Side-chain swaps in a minibinder against UPF0251 protein A2384_06180

The target was the bacterial UPF0251 protein A2384_06180.

Target sequence: MPRPRGLRRIRFSPSVTYYKPQGVPLCALKVVEITPEELEALRLKNVKDLSQTEAAKEMCTSQSTFQRILASAQKKIGTAIVEGCAIRIHDKRCACNQT

Starting binder sequence: SHHSSSEADQRAFHMFLIMLVAAGFFFKAVAKEPGRKWSKKEIEAKGAKVRRHLKRETGVPDEAIDKFVAVFKEFVRDPLSPTELVSRLLRALA

Predicted starting complex, target first:
């Protein structure tokens, strides 16, 4: 079985990870924070291609709540892309405790 | 989630976000000039700069960088909405 491409070479932090664009002064940067719920919604919808109903079930939440979380995630990341924001990521493996 | 397959997906997301943040000002520069038509030569030059920057700053494998840069060049040619861009990048890297 071939190993997953690229995953072994990424610096990976299990805690909050802060990323900033190079060549922009830190004092000029807006920070966008992505929550564990937002990462999960993006994973289920955009990587696993689950329906809204299936993804909401996986997250133990309603469809309307899932859609709100997904929309928030997409807006935050899209904004960070086109405005050049820094991103802070919460890497909490135990974050699925009914929130 | 707490599934082990979820950890592999979370690592893929970290790689994706590392590259987005590292290349963010390249996207911002393009987005600041809506409606501008970039020549093929300019698009390739911007792509080469992004590639070199990502190789220097991220440690992400070349294959993933290539896929990311391909989407960046598409964005330069025909800017996507933020939602479409996120979807396109995640599909390319998954």
């Amino acid at each position: 079985m071939p190993r997953p491409r690229g995953l072994r070479r990424i610096r990976f932090s299990p805690s909050v990870t802060y990323y900033k664009p190079q060549g922009v002064p830190l004092c000029a940067l807006k920070v966008v924070e992505i929550t564990p719920e937002e990462l999960e919604a993006l994973r289920l919808k955009n990587v696993k291609d689950l329906s809204q109903t299936e993804a909401a079930k996986e997250m133990c939440t309603s469809q309307s709540t899932f859609q709100r979380i997904l929309a928030s995630a997409q807006k935050k990341i899209g904004t960070a892309i086109v405005e050049g924001c820094a991103i802070r990521i919460h890497d909490k493996r135990c974050a699925c405790n009914q929130t | 989630s707490h599934h082990s397959s979820s950890e592999a997906d979370q690592r893929a997301f970290h790689m994706f976000l590392i590259m987005l943040v590292a290349a963010g000002f390249f996207f911002k520069a393009v987005a600041k000039e809506p409606g501008r038509k970039w020549s093929k030569k300019e698009i390739e030059a911007k792509g080469a700069k992004v590639r070199r920057h990502l190789k220097r700053e991220t440690g992400v494998p070349d294959e993933a960088i290539d896929k990311f840069v391909a989407v960046f060049k598409e964005f330069v040619r025909d800017p996507l909405s933020p939602t479409e861009l996120v979807s396109r990048l995640l599909r390319a890297l998954a």

Every structure and outcome below reflects a computed view of the interface, and none was measured in a laboratory.

1. The first mutant had threonine in place of Val21, a binder residue in helix 1 that rested against the target's Tyr19, Lys20, Pro21 and Ile87. With this swap, predicted binding held steady, and the starting design remained the current lead. The pose shifted and threonine lost Pro21 but kept the other partners, probably because its branched shape resembles valine's.

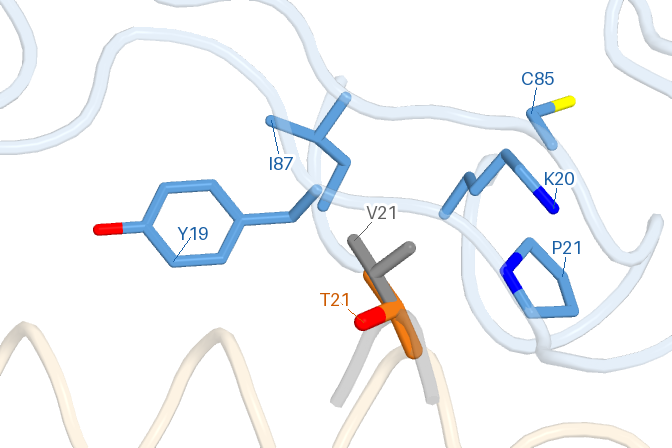
Threonine in place of Val21, with the old side chain gray, the new one orange and target residues, including Tyr19, Lys20, Pro21 and Ile87, blue. These views use one predicted model apiece and draw its polar contacts as dashes; the text counts only contacts that most of the models share.

2. Aspartate took the place of Glu63, in binder helix 3, which had no steady contact with the target. The point to note is that the modelled interaction was left alone, so the swap was not kept. Aspartate likewise found no partner, although the pose shifted and binder Glu57 gained a hydrogen bond to target Gln22.

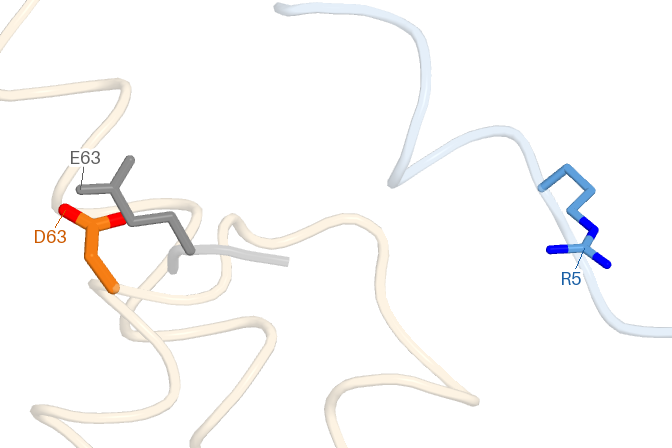
Aspartate in place of Glu63, shown with target Arg5.

3. Glutamate replaced Ala12, a helix 1 residue without a lasting target contact. The model indicated that the interface stayed intact, and the current lead stood. Glutamate made no stable contact either, which may explain why the added charge was tolerated.

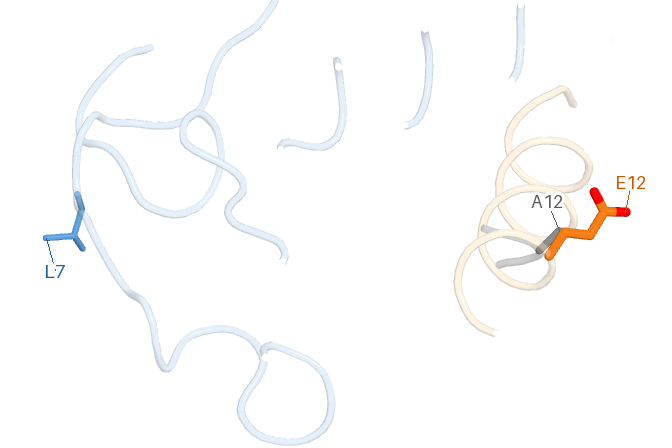
Glutamate in place of Ala12, shown with target Leu7.

4. Leucine was put in place of Ser6, which grazed target Arg43 from the start of helix 1. In essence, the swap pushed predicted binding sharply upward, and this mutant became the current lead. Leucine lay against the target's Arg11 and Arg43, plausibly using the hydrocarbon stems that arginines offer below their charged tips. The pose also shifted: binder Asp9 reached target Val47, and binder Gln10 met target Phe12 and hydrogen-bonded to the backbone of target Ser13, while binder Leu17 left target Ile89.

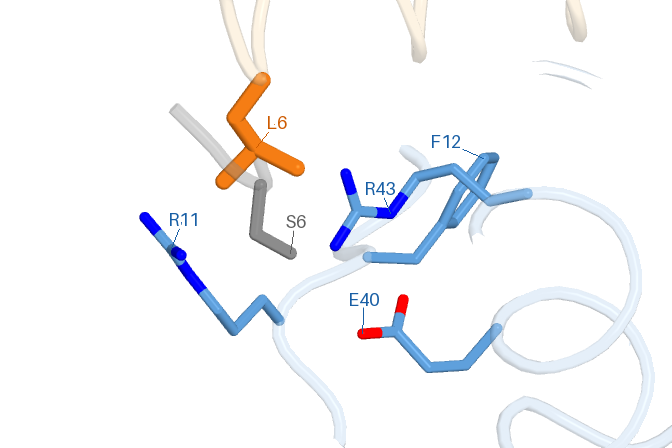
Leucine in place of Ser6, with target Arg11, Phe12, Glu40 and Arg43.

5. Arginine took the place of Ser4, in the binder's opening loop, whose backbone and side chain both hydrogen-bonded to target Lys48. Predicted affinity showed no departure from the current lead, which was retained. Arginine had no steady target contact, suggesting that those bonds contributed little, as is common where water competes for them.

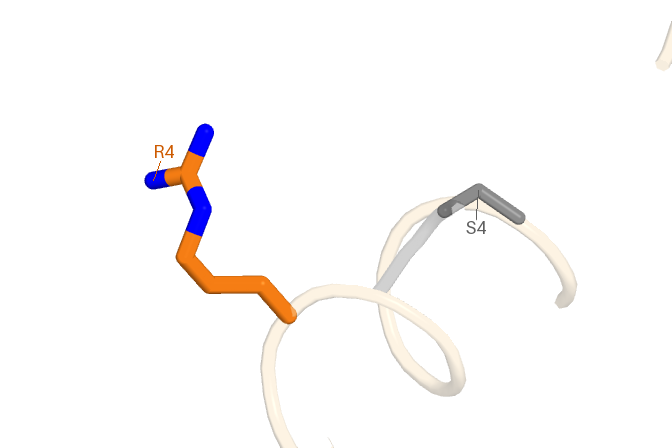
Arginine in place of Ser4, with the old binder laid onto the new pose and no target residue near enough to draw.

6. Methionine replaced Phe13, a helix 1 residue seated among the target's Phe12, Leu39, Leu42, Arg43 and Val47. With methionine in place, the target was predicted to be engaged better, and the mutant became the current lead. The new side chain kept target Phe12, Leu39 and Val47, while binder Val86 lost its contact with target Gln74. A flexible nonpolar chain may have fitted this patch more comfortably than a rigid ring, though the contacts alone did not explain the gain.

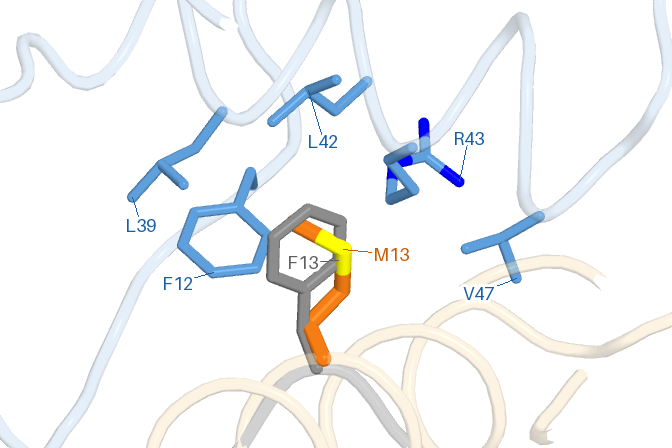
Methionine in place of Phe13, with target Phe12, Leu39, Leu42, Arg43 and Val47.

7. This mutant had glutamine in place of Ile18, which leaned on target Tyr19 from helix 1. With glutamine, computed binding stayed level, and the swap was set aside. The Tyr19 contact persisted, presumably because glutamine's methylene groups and flat amide can also lie against an aromatic ring.

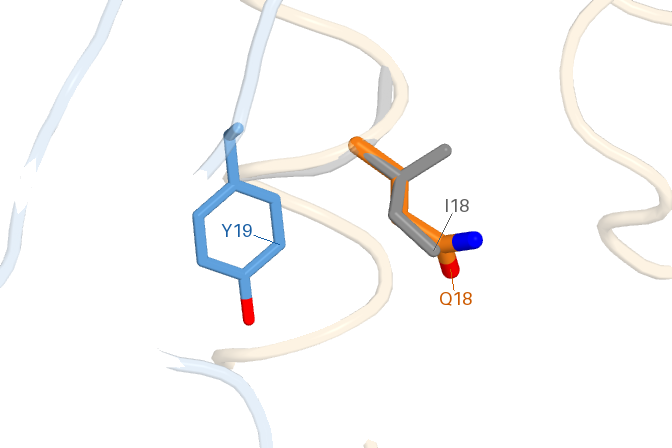
Glutamine in place of Ile18, with target Tyr19.

8. Asparagine replaced Gln10 and alanine replaced Leu17 in helix 1, while histidine replaced Leu85 in helix 4. On the target, Gln10 had touched Phe12 and hydrogen-bonded to the Ser13 backbone, Leu17 had touched Tyr19, and Leu85 had touched Ile81. The essential point is that these swaps greatly weakened the predicted interaction, and they were discarded. The binder could no longer be placed reliably. Removing nonpolar bulk from both helices was a plausible cause, but no single swap could be blamed.

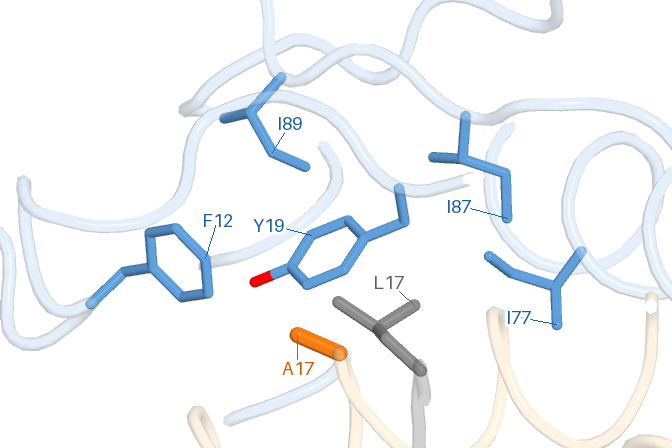
Alanine in place of Leu17, with target Phe12, Tyr19, Ile77, Ile87 and Ile89.

9. Serine was put in place of Thr83, which met target Gln74 from helix 4. According to the model, the interface was as strong as before, so the current lead was unchanged. Serine still met Gln74, implying that threonine's methyl group was dispensable, and binder His2 gained a hydrogen bond to the backbone of target Lys48.

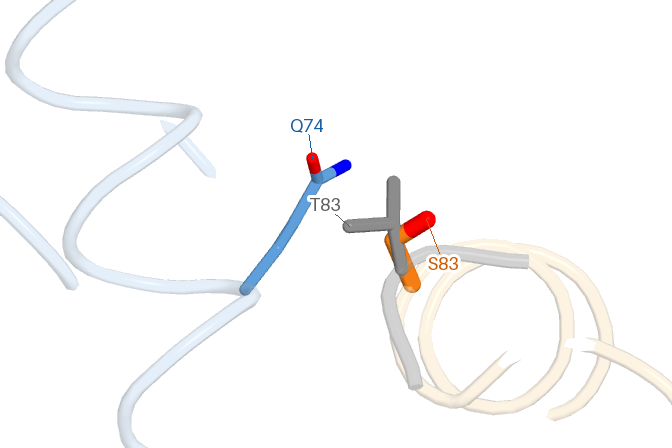
Serine in place of Thr83, with target Gln74.

10. This mutant combined asparagine in place of Ser1, threonine in place of Asp9 and methionine in place of Arg91. At the binder's tip, Ser1 had shared a backbone hydrogen bond with target Val47. Asp9, in helix 1, had touched target Val47 and formed salt bridges with target Arg43 and Lys48, and Arg91, in helix 4, had rested on target Asp49. In short, the swaps drove predicted binding steeply downward and were dropped. No dependable pose emerged. Loss of the carboxylate between two positive side chains offered a likely reason, although that swap was not tested alone.

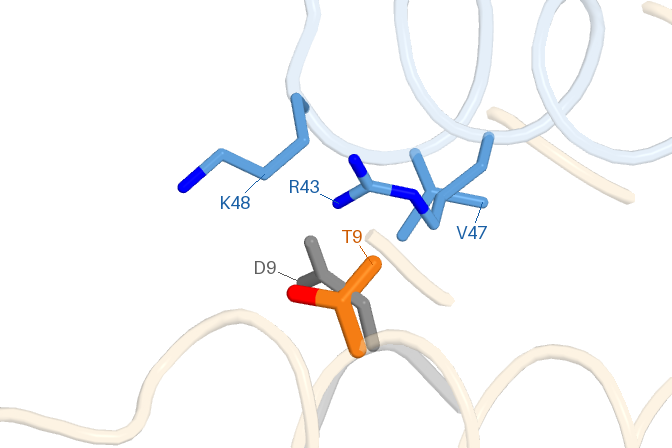
Threonine in place of Asp9, with target Arg43, Val47 and Lys48.

11. Methionine replaced Gln10, glutamine replaced Met13 and serine replaced Glu57. Gln10 had engaged the target's Phe12 and Ser13, Met13 its Phe12, Leu39 and Val47, and Glu57, from helix 2, its Gln22. Predicted affinity showed a large decline from the current lead, which stayed. The binder's placement was too uncertain for contacts to be assigned. A polar amide at position 13 would be costly to bury in so nonpolar a patch, but the accompanying swaps may also have contributed.

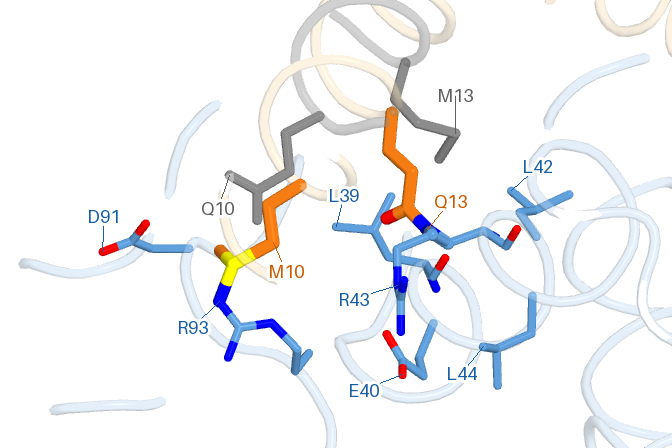
Glutamine in place of Met13 and methionine in place of Gln10, with target residues including Leu39, Leu42 and Arg43.

12. Glutamine took the place of Ile18, serine of Leu20 and glutamate of Arg91. In helix 1, Ile18 had touched target Tyr19 and Leu20 target Ile81 and Ile87, while Arg91 had touched target Asp49. With these swaps in place, the modelled target was engaged better than by the current lead, and all three were carried forward. Gln18 kept Tyr19, Ser20 kept only Ile81, and Glu91 merely brushed target Asn46. Elsewhere, binder Phe16, Phe75 and Val86 gained contacts with target Ile81, Val82 and Gln74, respectively, so the surrounding surface may have settled more closely. Glutamine alone had been neutral in mutant 7, which pointed to the other swaps or to the combination.

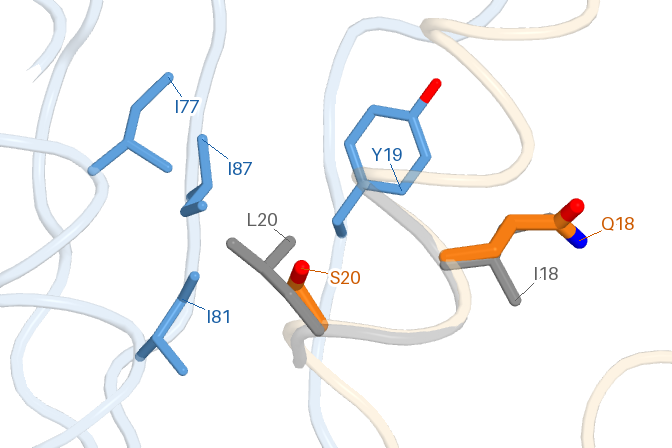
Serine in place of Leu20 and glutamine in place of Ile18, with target Tyr19, Ile77, Ile81 and Ile87.

13. Leucine replaced Lys28, which lay against target Glu83 from the far end of helix 1. With leucine, predicted binding held steady, and the swap was not adopted. It touched target Val82 as well as Glu83, and binder Phe25 reached target Pro21, Val24 and Gly84. The contacts did not explain why this broader packing brought no benefit.

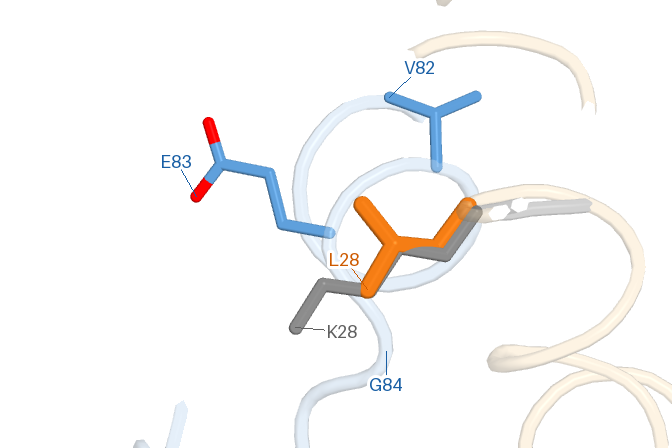
Leucine in place of Lys28, with target Val82, Glu83 and Gly84.

14. This mutant had asparagine in place of His2, glutamate in place of Gln10 and alanine in place of Ser87. In the opening loop, His2 had touched target Leu50 and shared a backbone hydrogen bond with target Lys48. Gln10 had engaged target Phe12 and Ser13, and Ser87, in helix 4, had hydrogen-bonded to target Asn46 and Gln74. The thing to know is that the computed interaction was about as strong as before, so the current lead stood. Asn2 and Ala87 only skimmed the former partners, Glu10 kept Phe12 alone, and binder Asp9 gained packing against target Lys48. The lost hydrogen bonds were apparently minor or compensated.

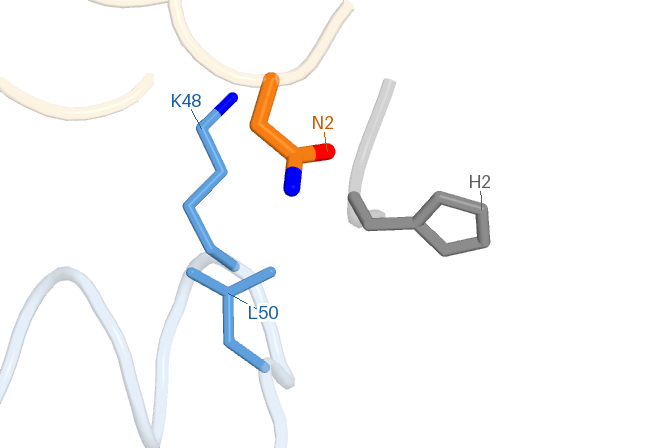
Asparagine in place of His2, with target Lys48 and Leu50 and the old binder laid onto the new pose.

15. Aspartate was put in place of Leu17, which rested on target Tyr19 from the middle of helix 1. The model indicated a much weaker interface, and the swap was rejected. No trustworthy pose remained. As the only change, aspartate accounted for the decline, probably because its short, charged side chain would have to shed water to enter a largely nonpolar site.

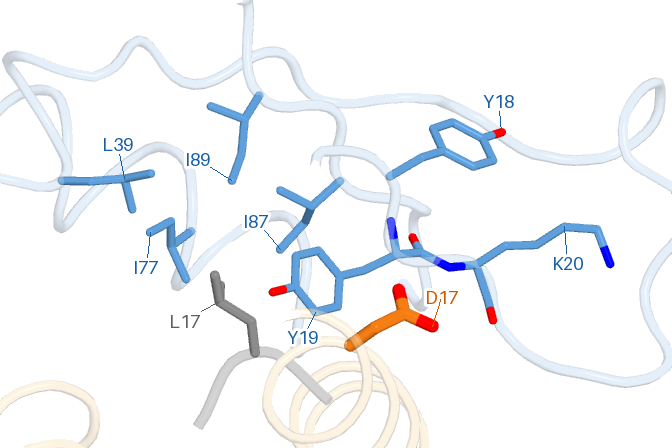
Aspartate in place of Leu17, laid onto the earlier design's pose, with target residues including Tyr19, Leu39, Ile77, Ile87 and Ile89.

16. Arginine replaced Lys28, glutamine replaced Glu57 and serine replaced Thr83. The old residues had met the target's Glu83, Gln22 (only faintly) and Gln74, respectively. Overall, the swaps moved predicted binding in neither direction, and none was kept. Each new residue preserved its predecessor's contact, as might be expected of conservative changes, and binder Glu91 settled against target Asn46.

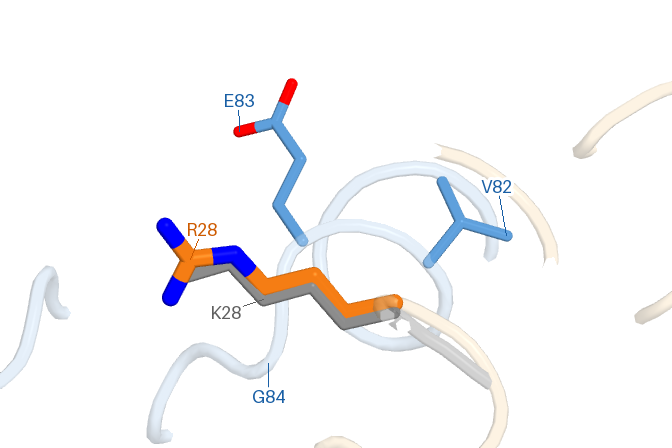
Arginine in place of Lys28, with target Val82, Glu83 and Gly84.

17. Tyrosine took the place of Ser20, arginine of Lys28 and serine of Val86. Ser20 had touched target Ile81, Lys28 target Glu83, and Val86, in helix 4, target Gln74 and Ile77. Predicted affinity did not depart from that of the current lead, which was retained. Tyr20 lay on Ile77 and Ile81 and hydrogen-bonded to the Ile77 backbone, Arg28 lay on target Ile81 and Val82 and bonded to the Ile81 backbone, and Ser86 scarcely reached Ile77. Binder Asp9 and Pro82 gained packing, whereas binder Phe16, Phe75 and Leu85 lost some, so gains and losses may have cancelled.

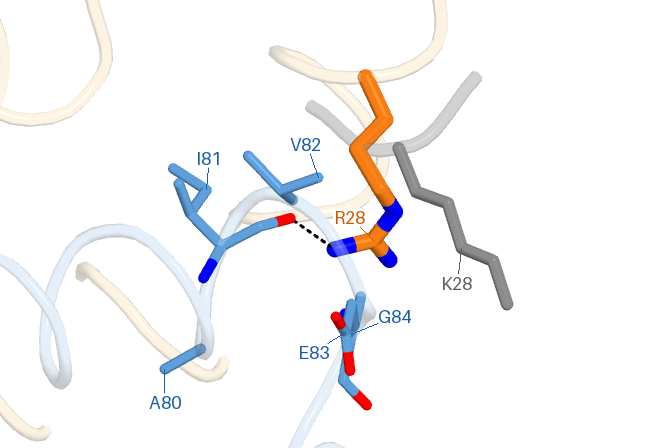
Arginine in place of Lys28, with target residues including Ile81, Val82 and Glu83.

The best design overall was mutant 12, predicted to bind far better than the start. It carried leucine in place of Ser6, methionine in place of Phe13, glutamine in place of Ile18, serine in place of Leu20 and glutamate in place of Arg91.

Final binder sequence: SHHSSLEADQRAMHMFLQMSVAAGFFFKAVAKEPGRKWSKKEIEAKGAKVRRHLKRETGVPDEAIDKFVAVFKEFVRDPLSPTELVSRLLEALA

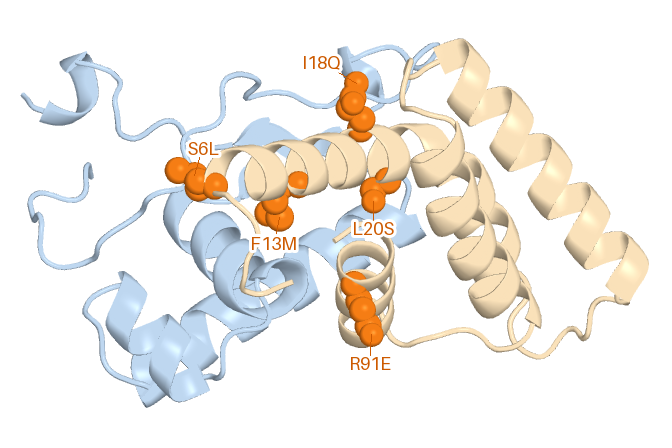
The whole final complex, with the target pale blue, the binder pale orange and side chains that differ from the start as orange spheres.

The predictions favored an interface carried by binder helices 1 and 4. In helix 1 they preferred nonpolar side chains: leucine at position 6 against target Arg11 and Arg43, methionine at 13 among target Phe12, Leu39, Leu42 and Val47, and leucine at 17 against target Tyr19. An acidic residue at position 9, paired with target Arg43 and Lys48, also appeared valuable, though the evidence came from a combined mutant. Binder Phe16, Phe27, Leu85 and Val86 covered target Ile77 and Ile81, and binder Leu90 added nonpolar packing on target Leu42 and Val47.

Binder positions 4, 12, 18, 21, 28, 63 and 83 tolerated the swaps tried, and position 20 accepted small or large side chains alongside other changes. Extra contacts or hydrogen bonds did not by themselves raise predicted binding. The clearest thing to avoid was a negative charge at position 17. With less certainty, the predictions also disfavored shrinking that leucine, placing polar residues at 13 or 85, and removing the charge at 9.